User: The target is a HEPN domain-containing protein from the Patescibacteria group: MPYKDKSADWLFFAESDLKTAKAAFKEKIYHIVCFHCHQTMEKSFKAVLARHQRQIPKIHFLAVLFASIVPLEKPKLPEEEVLFMDRFYFPTRYPDTLPGSLPEGLPDKADAAKALEIAEKTLALIKNLLAKKKL

The starting binder is a nanobody: EVQLVESGGGLVQPGGSLRLSCTTSTSSFTPIYNGWYRQAPGKQRELVASIIADSLKSYADSMKGRFTISRDNARNTVFLEMNNLTTEDTAVYYCNAYIVTPSQILPEYWGQGTQVTVSS

Here is the predicted structure of the unmutated complex.
């Protein structure tokens, strides 16, 4: 079997999530923006794990994923931004919670704009870090 | 080896309070995530509260205002303060943790559970 670097697949899906988030922002569907921004960051972090041939955990907590990639690539991303985005993942036994919801309700335009800024910055940062290891 | 040990359960009357504790046995790494879950008879396990990086706290809707999650890193202990308990809160309560080392995310760890019974 040919050896495959799955990091490119994770980045492709992260980019797709970012494009979806931008489209949802134009349509003013802010909880969907926040959901896809969270997914952009999750898949960006999983791309780092894949590049380093680590097992990809079936978890959605960005803080956990971020802590696992820091020793590998040392991304310059403030922890506060990771925690902000983790707010849009609400693990519950009852999946009637809308994707991208906050515990206090639906995110607004300001939440969605901040989420887009963070997600776009994160994807760009990770793509640059992983491009430097290309040989 | 990592072990989580819950304590503080017991029998309490409706309207009463309990404080659950969950101590992580490892001294080398603080969990990045702790959660409190519960399982009532005949039901699936459900999230009650979680804490990430000592600051981001989340609660299931039905627990808001009644339950408080907190953490003491010096003792590697996470707490669940439960107030205004009702019979619907009767369940086995479990804690879990994710621990990240420089080399990997360790497997999810679970405690064995502590029984909370709310009964008049």

Where is the site?

Expert: It spans helical target residues, including A63, V64, A67, S68, E80, L83, D86 and R87, and loop residues such as R54, P57, I59, F61 and P91. Numbering is sequential along each chain, with no antibody scheme. All structures and outcomes here are computed, not measured. The starting nanobody, our first parent sequence, has no reliably predicted placement on the target.

User: What does Y59N in the binder's CDR2 do?

Expert: The predicted effect is neutral. An aromatic ring gives way to a small polar amide, but the binder's placement stays uncertain, so the parent sequence is kept.

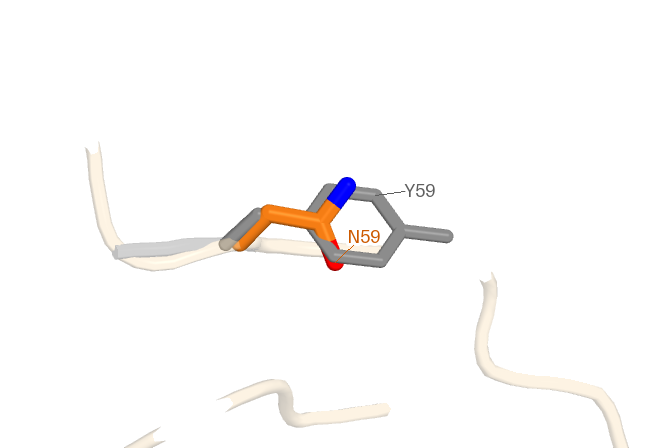
Y59N in overlay, with the old side chain gray and the new one orange; target residues, blue in these close-ups, are too distant to appear. Each close-up shows one of several predicted models, with close polar atoms joined by dashes; a bond that most other predictions lack is treated as absent in the text.

User: And Y98D in CDR3?

Expert: The modelled interaction gets weaker, and the substitution is dropped. Aspartate replaces a broad ring with a short, charged group, though with neither version docked convincingly, no particular contact can be blamed.

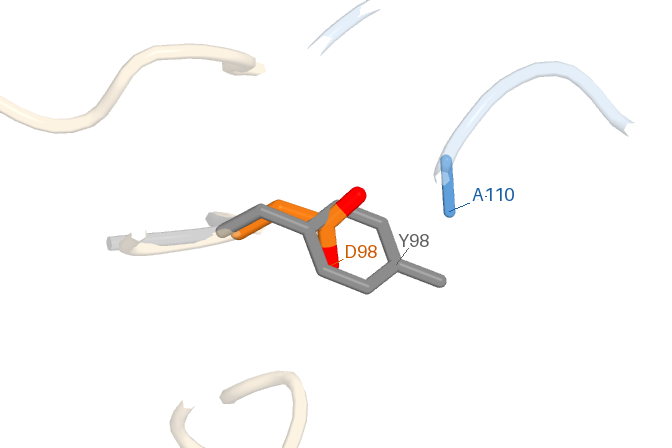
Y98D in overlay, with target A110.

User: What about Y33I, L56Y and Q104D together?

Expert: Their predicted effect is negative, so none is kept. All three CDRs change at once and the placement remains unresolved, leaving the cause open.

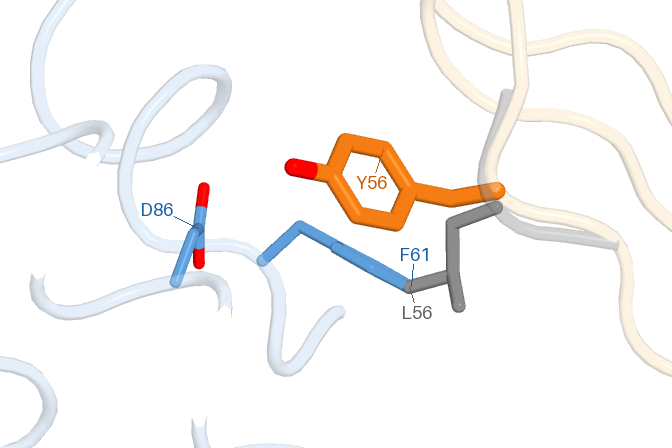
L56Y in overlay, with target F61 and D86.

User: How does S103A in CDR3 fare?

Expert: The modelled interaction is essentially unchanged. Removing the serine hydroxyl does not settle the binder on the target, and the parent sequence stands.

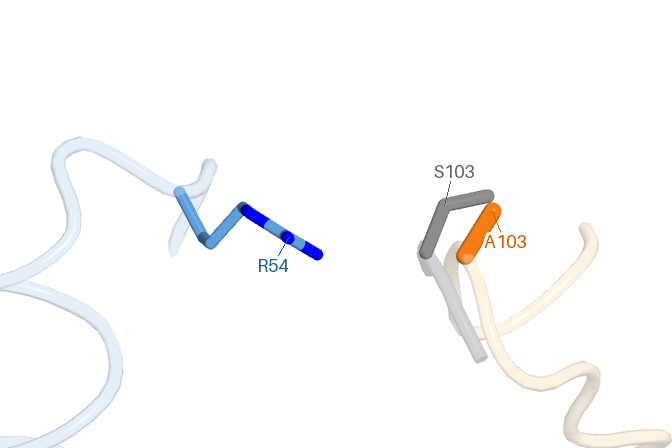
S103A with target R54.

User: And I105V, in the same loop?

Expert: The prediction hardly moves, and isoleucine stays. Valine is similarly branched and one carbon smaller, and there is still no dependable interface to interpret.

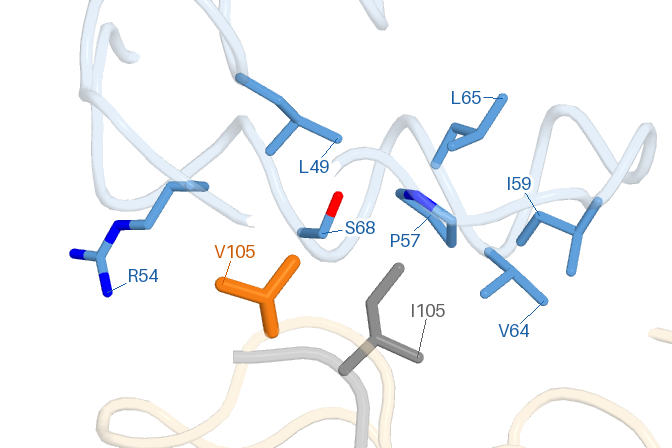
I105V with target residues including R54, P57, I59 and V64.

User: What happens with Y33F and L56I?

Expert: This design has a weaker modelled interaction and is set aside. CDR1 loses a hydroxyl and a CDR2 side chain shifts its branch point, but the uncertain structures cannot show which matters.

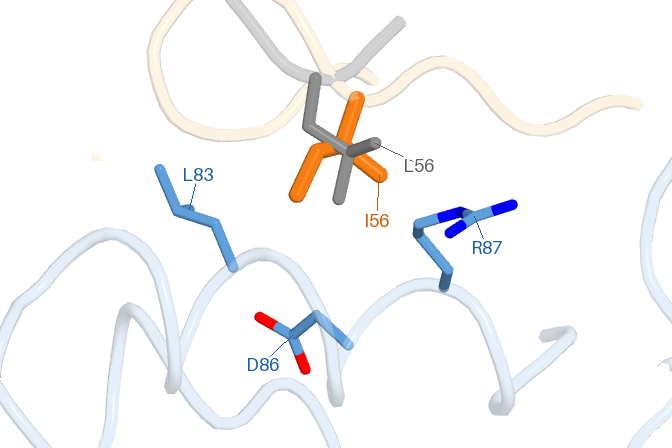
L56I with target L83, D86 and R87.

User: Suppose Y33F comes with I52W and P102I?

Expert: The predicted effect is negative, and the parent sequence remains. CDR2 gains a bulky ring and CDR3 loses a rigid proline, with no trustworthy placement to explain the result.

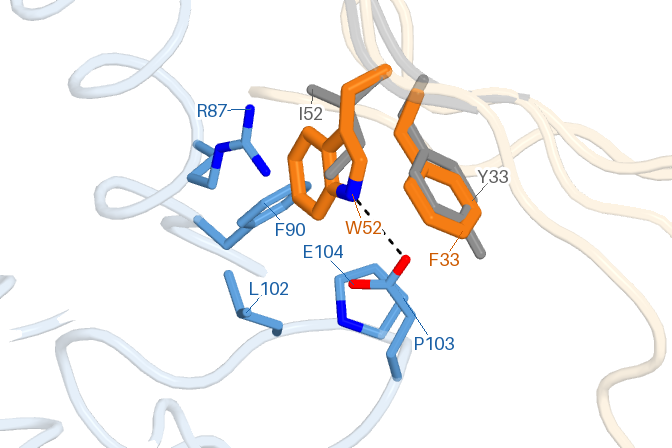
I52W and Y33F in overlay, with target R87, F90, L102, P103 and E104.

User: What does Q104G in CDR3 do?

Expert: The modelled interaction gets stronger, and this design becomes the parent sequence. The binder now has a credible placement, with its G104 just grazing target R54. So light a contact seems an unlikely explanation. Glycine allows backbone angles that glutamine disfavors, which may let the loop fit the target.

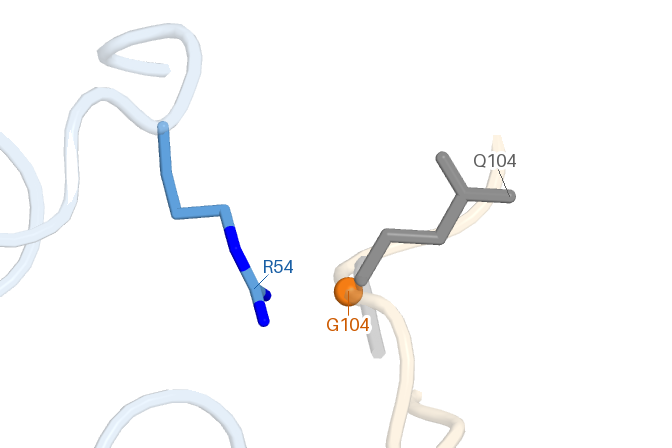
Q104G with target R54.

User: And L106I, further along CDR3?

Expert: Here the predicted effect is negative, so leucine stays. Binder L106 has no consistent target contact, yet with isoleucine the whole placement becomes uncertain again. Branching next to the backbone may alter the loop's shape, but the contacts do not establish that.

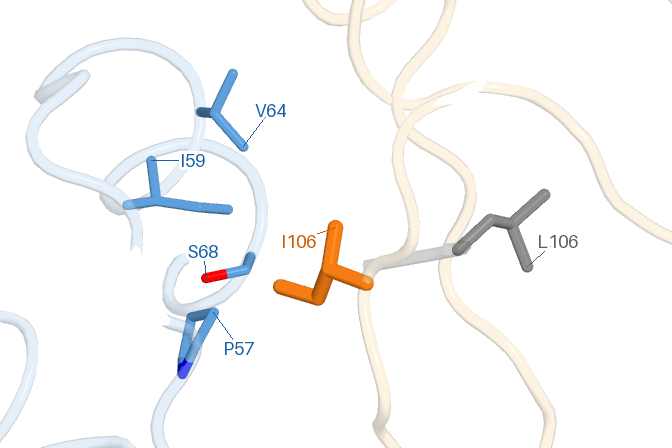
L106I with target P57, I59, V64 and S68.

User: How about S55R in CDR2?

Expert: The modelled interaction strengthens, and R55 joins the parent sequence. The binder's serine only brushes target L83, whereas the long, positively charged arginine forms a salt bridge with target E80. That pairing plausibly outweighs the loss of packing between binder I32 and target A67.

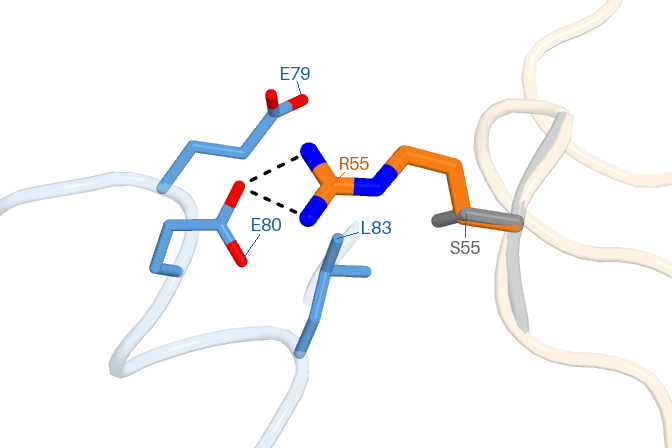
S55R with target E79, E80 and L83.

User: What does L106I do on this parent sequence?

Expert: Its predicted effect is neutral, and it is not adopted. Unlike the leucine, binder I106 rests against target I59, V64 and S68. However, binder I105 gives up target P57, I59 and V64. The neighbors appear to trade places on one hydrophobic patch for little net gain.

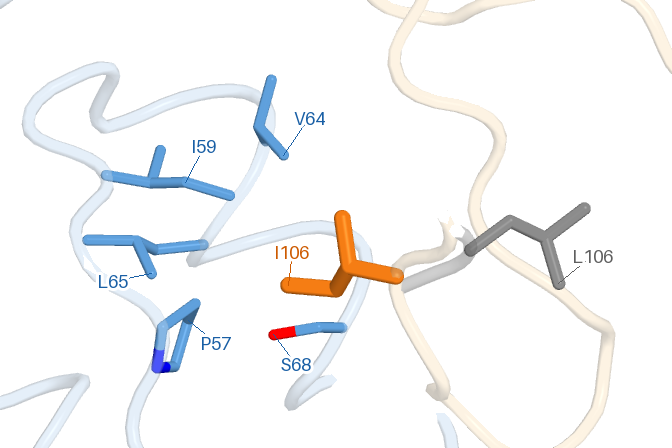
L106I with target P57, I59, V64, L65 and S68.

User: What about I32K, L56T and Y98R?

Expert: The modelled interaction gets much weaker, and all three are discarded. In the parent sequence, binder I32 lies against target A63 and V64, binder L56 against target D86 and R87, and binder Y98 against target I59, F61 and V64. With the substitutions, no reliable placement survives. Putting charges on nonpolar surfaces and shortening the leucine could each be costly, but their shares cannot be separated.

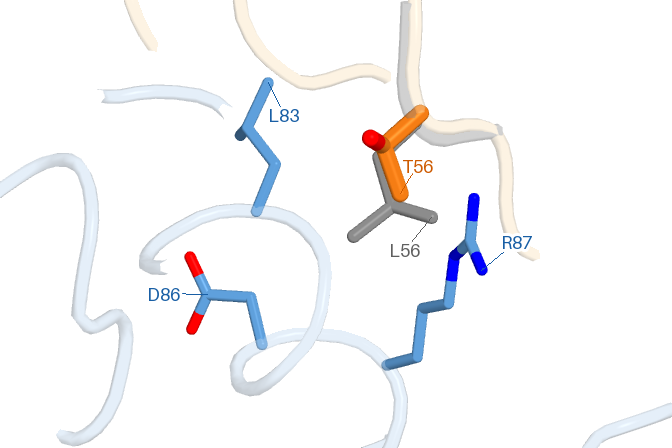
L56T laid onto the parent sequence's pose, with target L83, D86 and R87.

User: And Y59F with Y98G?

Expert: The predicted effect is strongly negative, so the parent sequence is retained. Binder Y59 has no lasting target contact, while the ring of binder Y98 covers target I59, F61 and V64. The new design no longer docks convincingly. Losing that ring is the likelier cause, consistent with the Y98D result, though Y98G is not tested alone.

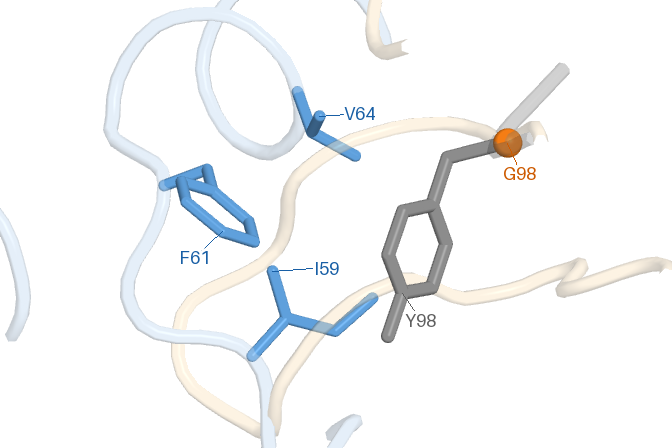
Y98G laid onto the parent sequence's pose, with target I59, F61 and V64.

User: How do I32V, S58N and S103G fare?

Expert: Together they make the modelled interaction stronger, and all enter the parent sequence. The contacts do not reveal why. In CDR1, valine sits against target A63 and V64 as isoleucine does. In CDR2, asparagine skims target F90 like the serine before it. In CDR3, glycine preserves the hydrogen bond to target R54, which uses the binder's backbone and needs no side chain.

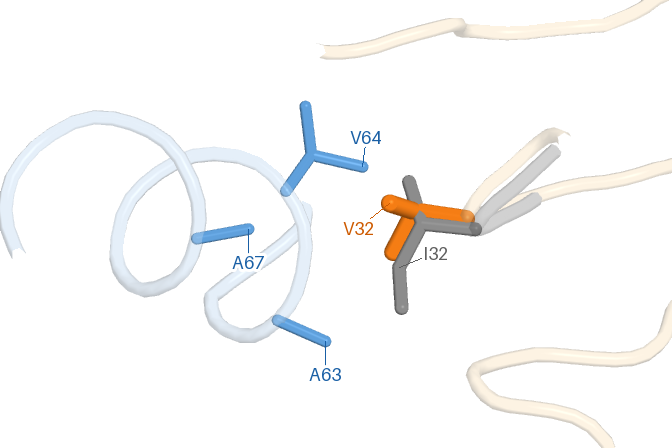
I32V with target A63, V64 and A67.

User: What if P31I in CDR1 is paired with L106I?

Expert: The modelled interaction weakens sharply, and the pair is dropped. Binder position 31 makes no regular target contact with either residue. Binder I106 gains target I59, V64, L65 and S68, but binder I105 loses target P57 and I59, and binder V32 loses target A63. Replacing proline may disturb CDR1 beside V32, although neither substitution is isolated on this parent sequence.

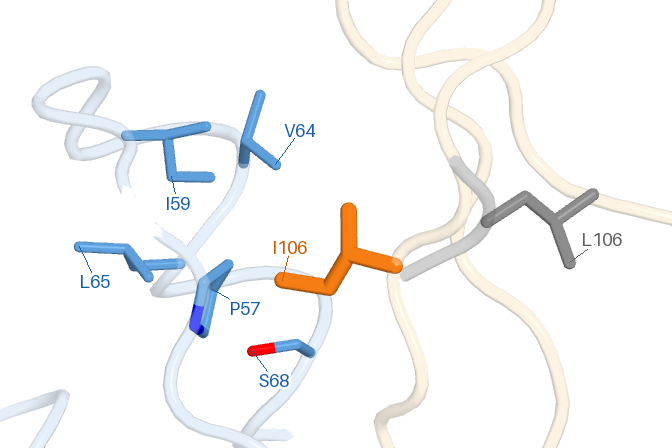
L106I with target P57, I59, V64, L65 and S68.

User: And L106I paired with P107Y?

Expert: The predicted effect is strongly positive, making this the new parent sequence. Binder I106 nestles against target P57, V64 and S68, where leucine has no stable contact. Binder I105 again leaves target P57, I59 and V64, but this time it picks up target R54. Binder position 107 has no consistent target contact before or after. Releasing the proline's backbone constraint may let both isoleucines find a place, though the credit belongs to the pair, since P107Y is never tested alone.

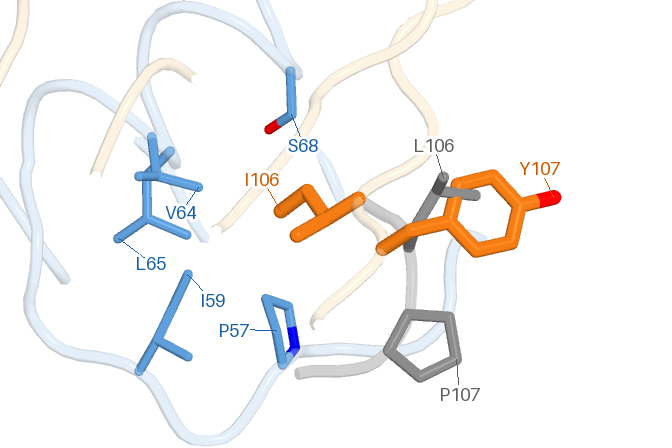
L106I and P107Y with target P57, I59, V64, L65 and S68.

User: What do T30R, P31I and D54G do?

Expert: The modelled interaction stays about level, so the parent sequence is kept. In CDR1, binder R30 forms a salt bridge with target E79, where threonine has no firm contact. Binder positions 31 and 54 engage the target neither before nor after. The bridge may add little or be offset by the other substitutions. P31I, evidently, does not always bring a large predicted loss.

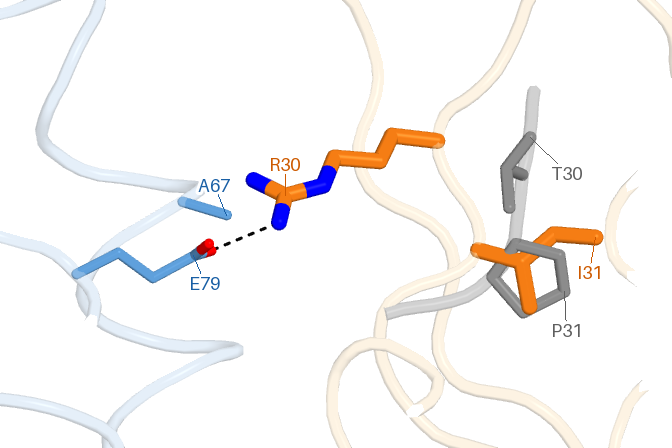
T30R and P31I with target A67 and E79.

User: Which design comes out best overall?

Expert: The one carrying I32V, S55R, S58N, S103G, Q104G, L106I and P107Y. Its modelled interaction is far stronger than the starting nanobody's, and its interface is predicted with confidence.

Its sequence is: EVQLVESGGGLVQPGGSLRLSCTTSTSSFTPVYNGWYRQAPGKQRELVASIIADRLKNYADSMKGRFTISRDNARNTVFLEMNNLTTEDTAVYYCNAYIVTPGGIIYEYWGQGTQVTVSS

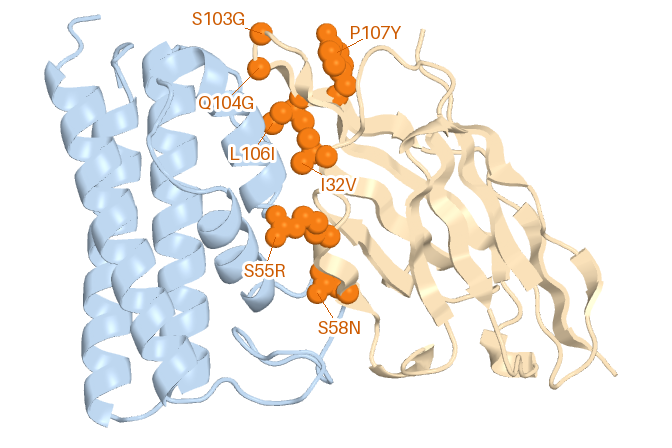
The whole final complex, with the target pale blue, the binder pale orange and the side chains that differ from the start as orange spheres.

User: So what does this target want from a binder?

Expert: The predictions favor nonpolar cover for the patch around target V64. Binder Y98 lays an aromatic ring on target I59, F61 and V64, and binder Y33 also meets target F61. Branched hydrophobic side chains surround them: binder V32 on target A63 and V64, binder V100 on target A67 and S68, and binder I106 on target P57, V64 and S68. That isoleucine is favored only in the design that also has Y107.

Near target R54, the predictions favor glycine at binder 104, a backbone hydrogen bond from binder 103 and packing from binder I105. In CDR2, they favor arginine at 55 to pair with target E80, with binder A53 against target L83 and binder L56 against target D86 and R87. The binder's framework adds L47 on target P91.

Avoid stripping the ring from binder 98, and be wary of a charge at 32 or of replacing Y33 or L56. Every such design has a weaker modelled interaction, although most combine several substitutions. A new contact alone is no guarantee of a predicted gain, particularly when it displaces a neighbor's.